# Mutating a helical minibinder against an IS200-like transposase domain

The site on this bacterial transposase IS200-like domain-containing protein mixed hydrophobic side chains with several carboxylates. A binder therefore had to cover nonpolar surface without stranding charged groups away from water or a polar partner.

Target sequence: MPIRSTTFKSNHYYHIYNRGNNRQKIFFERDNYLYFLTKLREHLVEKGIEIIAYCLMPNHYHLLIFLNNDKLSESMQKLSLSYTKAINKRYERVGSLFQGRFQSILVDKDEYLLHLSRYIHLNPINANLVNKPEDWEYSSYREYISLRDGTLPNHNRILSPISDINCYRLFVEDYCESDEQIIKHLMLES

Starting binder, 66 residues: MSSDKLHQYRIQYLIAKLSYDRAAERLAQADDPDGEEARRLRRRKERLREIMEQAEQAMREELARQ

Predicted starting complex, target first:
């Protein structure tokens, strides 16, 4: 249950996460990941909530969002309900899929935004799912380094028209363990 | 004071600065200051410095428009 986030501020960034009940998988096959991405577009992006970065992991997800309205709770509830209903029907399950309401943390500095985007994109490496972050299909990293032309993530709030895409890749590849201390207070446990 | 463009340029400056500082750290710790790794790090630092300067100039120009 969220105990510190009771009011969402418009025109601010948030780190959003949720995970499966008892750490169970919430994505079982490729079609589940793709369906969740369509629901992210339908319930967040088409409702004016920008997704800056994302990573879908087998038993949890991370979103970095820019919020410009007051509909985050409503949008997230619809996302979770519609996805859970589809998964329960497809796999003949009953009951909840997620461990409860999504968790959220305000991101209030540009430096934190950068480090958190890197943390999100490196999650599959840290979970030993892939050897390179661009090999994980279900994150926004491929858009950030121009390997994919998807429109779901709005990377323009982190990438600039004057910047070489190579700079963001170098930033991600230069990660070291001491960098976690910069955003430790913004990290949500998976 | 900040516009969307100013924010974007500031972010790009920060990305380049963080990578520059990391390259400087690695260069200072290089076993062979005349080796290929040290030369590679120096080239990287120079490119990142240029990107930082471009971002700073873009910020100055945007502030002049406001």
């Amino acid at each position: 249950m969220p105990i510190r986030s009771t009011t969402f501020k418009s025109n601010h960034y948030y780190h959003i996460y949720n995970r499966g009940n008892n750490r169970q998988k919430i994505f079982f096959e490729r079609d589940n990941y793709l369906y969740f991405l369509t629901k992210l577009r339908e319930h967040l992006v088409e409702k004016g909530i920008e997704i800056i970065a994302y990573c879908l992991m087998p038993n949890h997800y991370h979103l970095l969002i820019f919020l410009n309205n007051d509909k985050l709770s409503e949008s997230m509830q619809k996302l979770s309900l519609s996805y859970t209903k589809a998964i329960n029907k497809r796999y003949e399950r009953v009951g909840s899929l997620f461990q409860g309401r999504f968790q959220s943390i305000l991101v209030d500095k540009d430096e934190y935004l950068l480090h958190l985007s890197r943390y999100i994109h490196l999650n599959p490496i840290n979970a030993n799912l892939v050897n390179k972050p661009e090999d994980w299909e279900y994150s926004s990293y491929r858009e950030y380094i121009s390997l994919r032309d998807g429109t779901l993530p709005n990377h323009n709030r982190i990438l600039s028209p004057i910047s070489d895409i190579n700079c963001y890749r170098l930033f991600v590849e230069d990660y070291c363990e001491s960098d976690e201390q910069i955003i430790k207070h913004l990290m949500l446990e998976s | 004071m900040s516009s969307d463009k100013l924010h974007q340029y500031r972010i790009q400056y920060l990305i380049a600065k963080l990578s520059y500082d990391r390259a400087a750290e690695r260069l200072a710790q290089a076993d062979d200051p005349d080796g290929e790794e040290a030369r590679r790090l120096r080239r990287r630092k120079e490119r990142l410095r240029e990107i930082m300067e471009q971002a700073e100039q873009a910020m100055r120009e945007e502030l002049a428009r406001q």

All structures were predicted, and every change in binding was computed from them rather than measured. The binder's first helix made most of the starting contacts, and its second helix added a few. Each variant was built on and compared with the incumbent, the best design so far.

## Variant 1: p.Arg26Lys

Arg26, on the binder's first helix, formed a salt bridge with target Asp174. With lysine in its place, the modelled interaction was about as strong, and the starting design remained the incumbent. Lys26 made the same bridge, suggesting that either cation served.

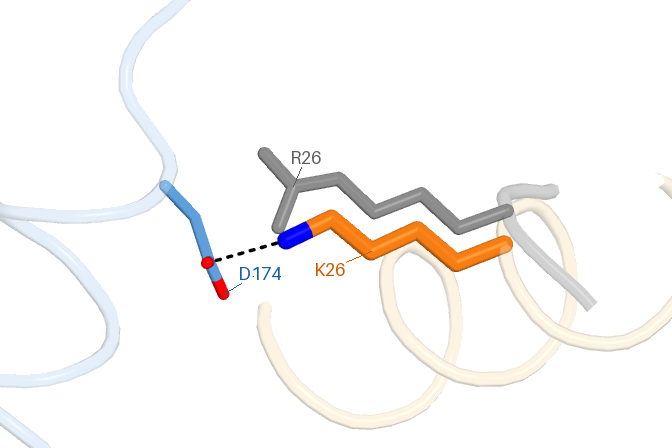
The p.Arg26Lys site beside target Asp174, with the old side chain gray, the new one orange and the target residue blue. Only one of the repeated predictions is pictured each time, with dashes for its possible hydrogen bonds; only those that persist from model to model count as bonds in the text.

## Variant 2: p.Arg26Tyr

The same arginine, paired with target Asp174, was exchanged for an uncharged aromatic residue. Predicted stability hardly moved, and the mutation was not kept. Tyr26 only grazed Asp174, but binder Arg47 gained a salt bridge to target Asp164. Either that compensated, or the original bridge contributed little.

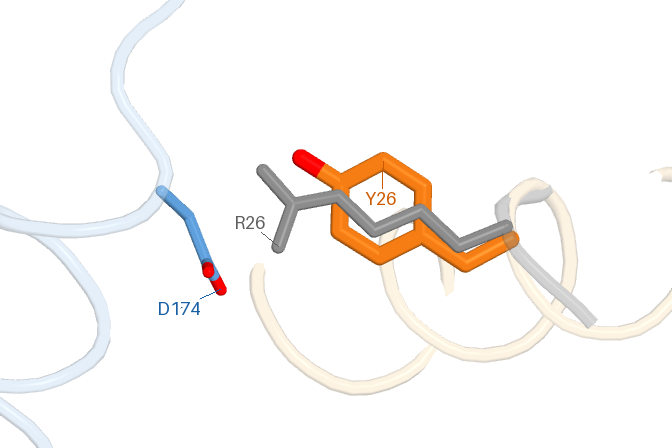
The p.Arg26Tyr mutation with target Asp174.

## Variant 3: p.Gln8Leu/p.Arg22Lys

In the first helix, Gln8 hydrogen-bonded to the backbone of target Asn156 and lay against Ser160. Binder Arg22 rested on target Asp174, bonded to its backbone and formed a salt bridge with Asp179. Replacing both was predicted to destabilize the complex, so the incumbent stood.

Leu8 contacted target Arg157 and Ser160, and Lys22 kept the salt bridge, but both backbone hydrogen bonds disappeared. Leucine's side chain cannot donate one, and lysine bridges separate acceptors less readily than arginine. Either loss could have been responsible.

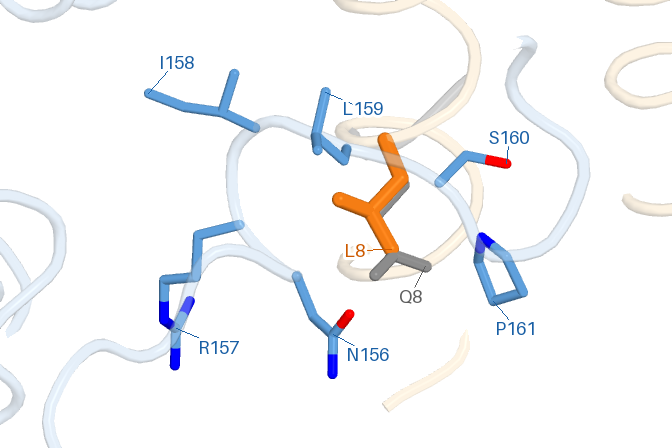
The p.Gln8Leu mutation beside target residues Asn156 through Pro161.

## Variant 4: p.Arg47Glu

This mutation reversed the charge of second-helix Arg47, which only brushed target Asp164. The modelled interaction was essentially unchanged, and arginine stayed. Glu47 found no lasting partner, consistent with a peripheral position. Elsewhere, binder His7 and Leu18 picked up target Arg157 and His115, respectively, while binder Ile15 lost target Tyr168.

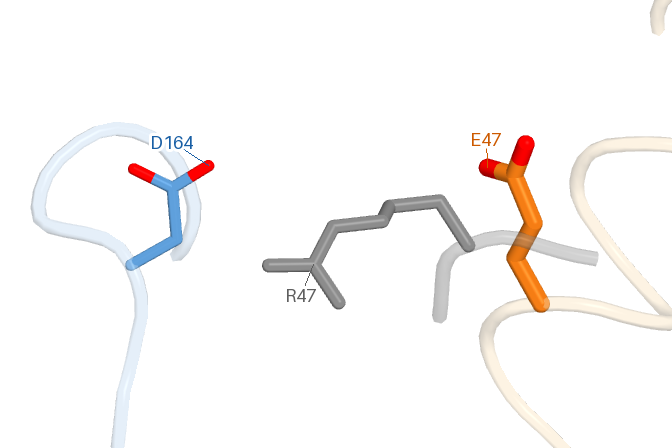
The p.Arg47Glu mutation with target Asp164.

## Variant 5: p.Ser19Ile

First-helix Ser19 made only glancing contact with target Cys167, Leu170, Phe171 and Asp174. With isoleucine there, the modelled interaction got stronger, and this variant became the incumbent.

Ile19 nestled against target Cys167, Leu170 and Phe171, probably covering hydrophobic surface that the small, polar serine had left open. Binder Arg47 also engaged target Asp164 and Ile165, while binder Gln12 lost contact with target Ser163.

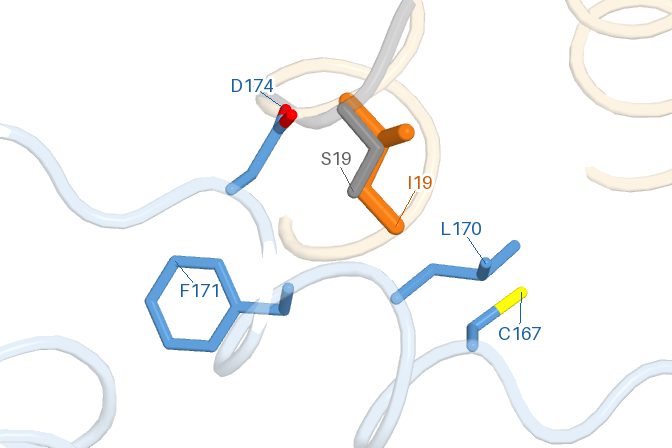
The p.Ser19Ile mutation among target Cys167, Leu170, Phe171 and Asp174.

## Variant 6: p.Arg10Phe/p.Ile19Tyr

Aromatic residues replaced Arg10, the first helix's salt-bridge partner for target Asp110, and Ile19, which touched target Cys167, Leu170 and Phe171. The pair was predicted to destabilize the complex greatly and was discarded.

No reliable binding pose emerged, so the new contacts were unknown. Loss of the charge pair and crowding by tyrosine were both plausible causes.

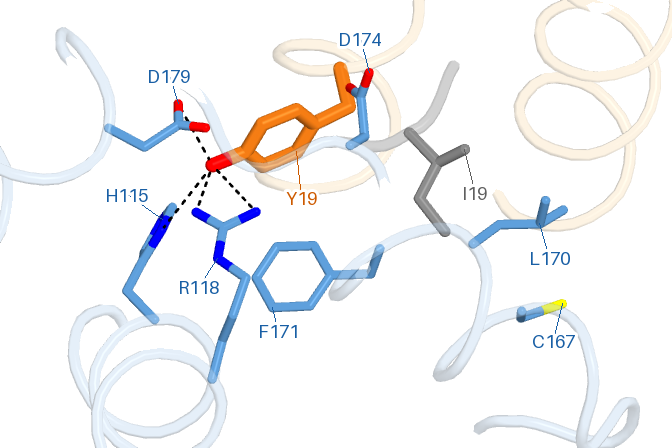
The p.Ile19Tyr mutation with target residues including Cys167, Leu170, Phe171 and Asp174.

## Variant 7: p.Asp4Pro

Asp4, near the start of the first helix, scarcely reached target Arg157. Proline made no appreciable difference to predicted binding and was not adopted. It had no persistent target contact, and binder Arg47 lost its packing against target Ile165. Helices often accommodate proline in their first turn, which may explain the tolerance.

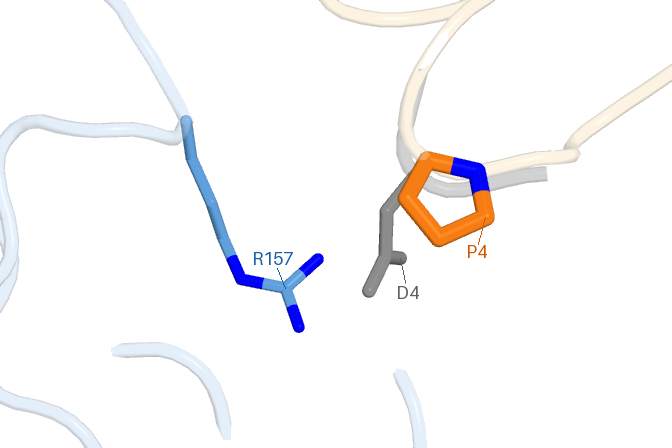
The p.Asp4Pro mutation with target Arg157.

## Variant 8: p.Ile11Val

First-helix Ile11, which sat against target Asp110 and Ile158, was shortened by one carbon. The modelled interaction held level, leaving the incumbent in place. Val11 retained both neighbors and also touched target Leu114, so the extra carbon appeared dispensable.

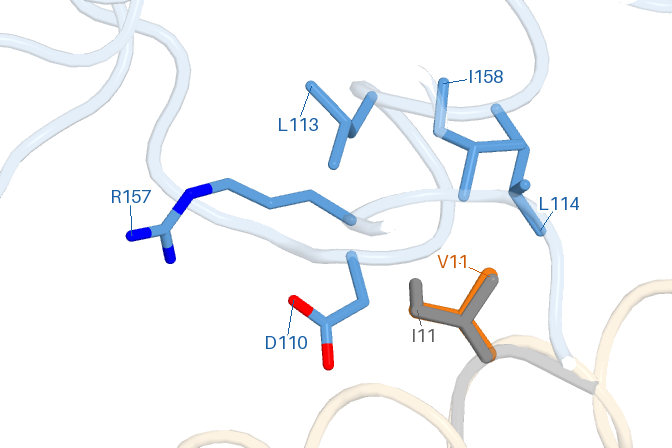
The p.Ile11Val mutation among target Asp110, Leu113, Leu114, Arg157 and Ile158.

## Variant 9: p.His7Glu/p.Ile11Arg

Charged residues replaced binder His7, which hydrogen-bonded to target Tyr13, and Ile11, a turn away against target Asp110 and Ile158. Predicted stability stayed about the same, and neither mutation was carried forward.

Glu7 merely skimmed target Arg157. Arg11 took over the bond to target Tyr13, formed a salt bridge with Asp110, bonded to the Arg157 backbone and lay along Leu113 and Leu114. These gains may have been offset by the cost of desolvating arginine and by the loss of binder Arg47's bridge to target Asp164.

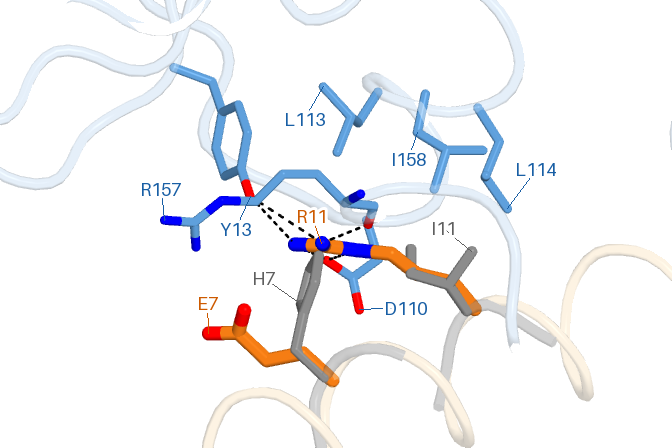
The p.His7Glu/p.Ile11Arg pair with target Tyr13, Asp110, Leu113, Leu114, Arg157 and Ile158.

## Variant 10: p.Gln12Ala/p.Leu14Thr

Two first-helix side chains were made smaller: Gln12, which contacted target Ser160 and Ile162, and Leu14, which contacted target Asp110 and Leu114. Together the mutations were predicted to stabilize the complex, and both entered the incumbent.

Ala12 made little contact with the target loop, while Thr14 met target Glu111 and Leu114. Binder Arg44 gained target Leu170, although binder Ile15 and Arg47 lost target Cys167 and Ile165, respectively. Alanine may have favored the helix, or threonine may have suited the acidic rim better than leucine. Neither was tested alone.

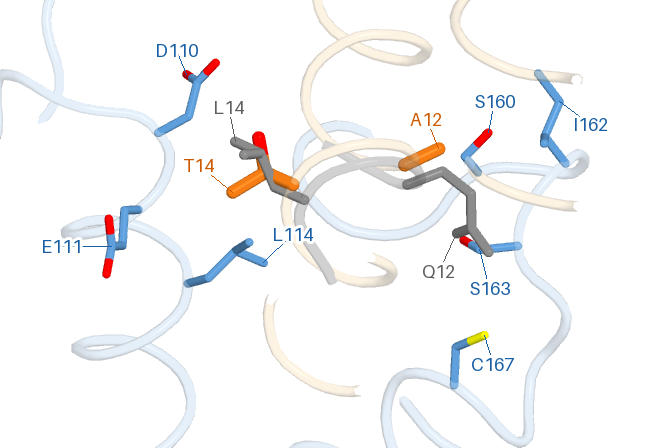
The p.Gln12Ala/p.Leu14Thr pair with target residues including Asp110, Glu111, Leu114, Ser160 and Ile162.

## Variant 11: p.Ile15Leu/p.Leu18Phe

Midway along the first helix, Ile15 touched target Leu114, Tyr168 and Phe171, and binder Leu18 touched target Glu111, His115 and Phe171. Mutating both left the modelled interaction much as it was, and the incumbent remained.

Leu15 traded target Tyr168 for Cys167, and Phe18 added target Leu114. The new pair probably covered the hydrophobic patch about as well as the old.

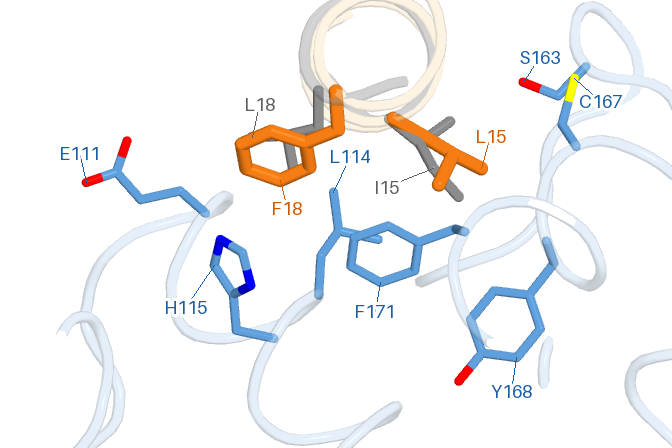
The p.Ile15Leu/p.Leu18Phe pair with target residues including Leu114, His115, Cys167, Tyr168 and Phe171.

## Variant 12: p.Arg26Lys/p.Lys45Met

Binder Arg26 still paired with target Asp174, whereas second-helix Lys45 had no regular target partner. The double mutation was predicted to be roughly neutral and was set aside. Lys26 again preserved the bridge and Met45 stayed out of the interface, which likely explained the lack of effect.

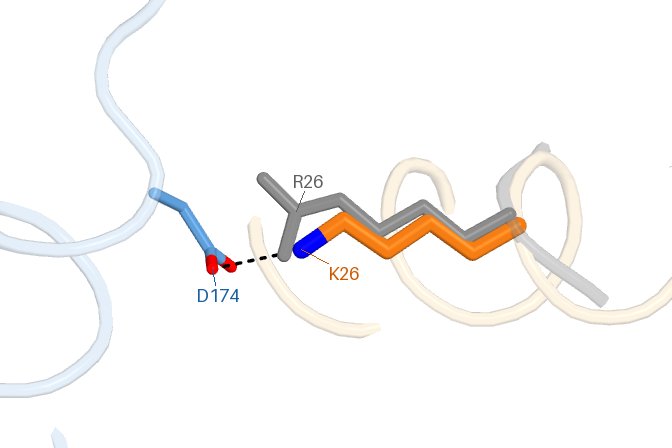
The p.Arg26Lys mutation next to target Asp174.

## Variant 13: p.Arg26Glu/p.Ile51Met

Glutamate replaced the arginine bridging to target Asp174, and methionine replaced second-helix Ile51, which leaned on target Ser163. The modelled interaction got much weaker, and both were dropped.

The binder could not be placed with confidence, so any explanation was tentative. Since tyrosine had been tolerated at position 26, repulsion from target Asp174 seemed likelier than simple loss of the bridge, but Met51 could also have contributed.

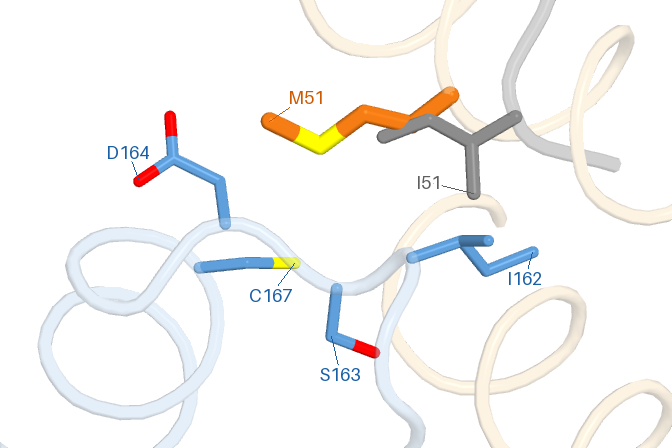
The p.Ile51Met mutation with target Ile162, Ser163, Asp164 and Cys167.

## Variant 14: p.Ile15Tyr

Binder Ile15, seated against target Leu114, Tyr168 and Phe171, became tyrosine. A large destabilization was predicted, and the incumbent was retained.

Tyr15 kept those neighbors, added target Ser163 and Cys167, and hydrogen-bonded to the Tyr168 backbone. Binder Arg26 also gained a backbone bond to target Asp174. However, binder Asp4 and His7 lost polar links to target Arg157, and binder Gln8 lost its bond to the backbone of target Leu159. The bulky ring may have levered the start of the helix away.

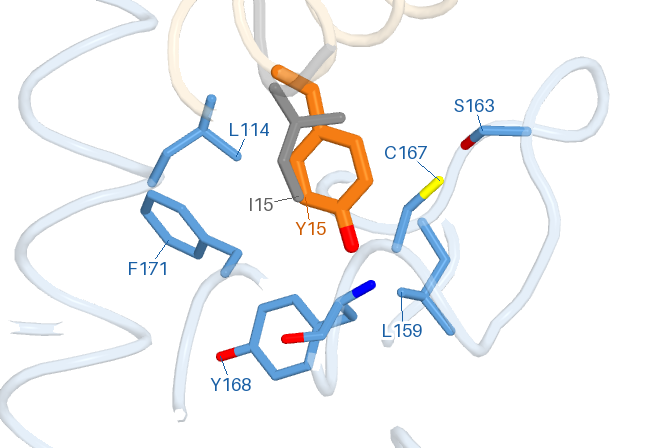
The p.Ile15Tyr mutation among target Leu114, Leu159, Ser163, Cys167, Tyr168 and Phe171.

## Variant 15: p.Ile15Leu/p.Ala16Asn

Leucine replaced Ile15 against target Leu114, Tyr168 and Phe171, and asparagine replaced adjacent binder Ala16, which lacked a stable target contact. The modelled interaction strengthened, making this the incumbent.

Leu15 contacted target Leu114, Cys167 and Phe171, and Asn16 hydrogen-bonded to target Ser163. Binder Thr14 and Arg47 gained packing against target Asp110 and Asp164, respectively, while binder His7 lost its backbone bond to target Arg157. Asn16's bond was a plausible cause, but Leu15 had previously appeared only alongside Phe18, so neither mutation could be credited alone.

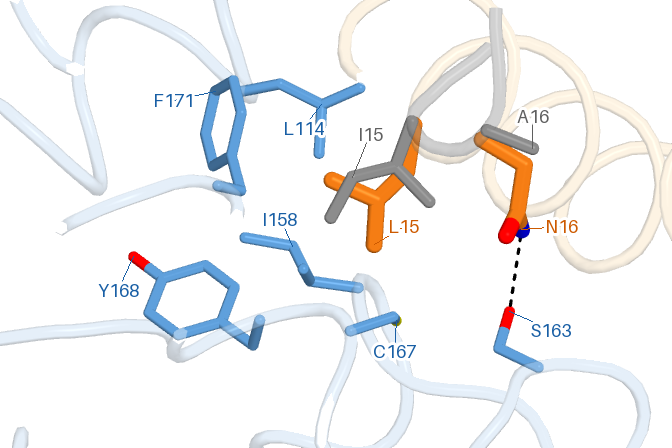
The p.Ile15Leu/p.Ala16Asn pair with target Leu114, Ile158, Ser163, Cys167, Tyr168 and Phe171.

## The resulting design

The best design carried p.Gln12Ala/p.Leu14Thr/p.Ile15Leu/p.Ala16Asn/p.Ser19Ile, and its modelled interaction was far stronger than that of the starting binder.

Final sequence: MSSDKLHQYRIAYTLNKLIYDRAAERLAQADDPDGEEARRLRRRKERLREIMEQAEQAMREELARQ

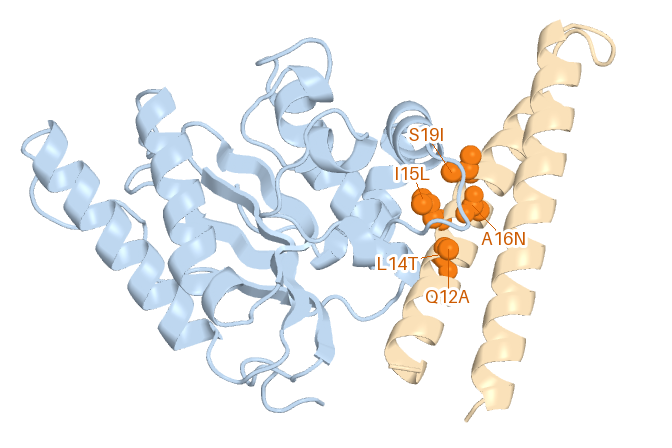
The final complex, with the target pale blue, the binder pale orange and side chains that differ from the start as orange spheres.

## What the predictions favored

The predictions favored a nonpolar strip at binder positions 15, 18 and 19 over target Leu114, Cys167 and Phe171, with medium-sized aliphatic residues at 15 and 19. Nearby position 11 accepted isoleucine or valine, and even arginine alongside Glu7. At the edges, Ala12 with Thr14 was preferred, as was a hydrogen-bonding Asn16 with Leu15.

Polar contacts surrounded this strip. Binder Gln8 and Arg22 bonded to the target backbone, while binder arginines 10, 22, 26 and 47 paired with target Asp110, Asp179, Asp174 and Asp164, respectively. The charges at 26 and 47 were individually dispensable.

The clearest thing to avoid was tyrosine at position 15, despite its added local contacts. The predictions also disfavored three pairs: Leu8 with Lys22, which gave up backbone hydrogen bonds, Phe10 with Tyr19, which removed a cation and added bulk, and Glu26 with Met51, which put an acid near a target carboxylate.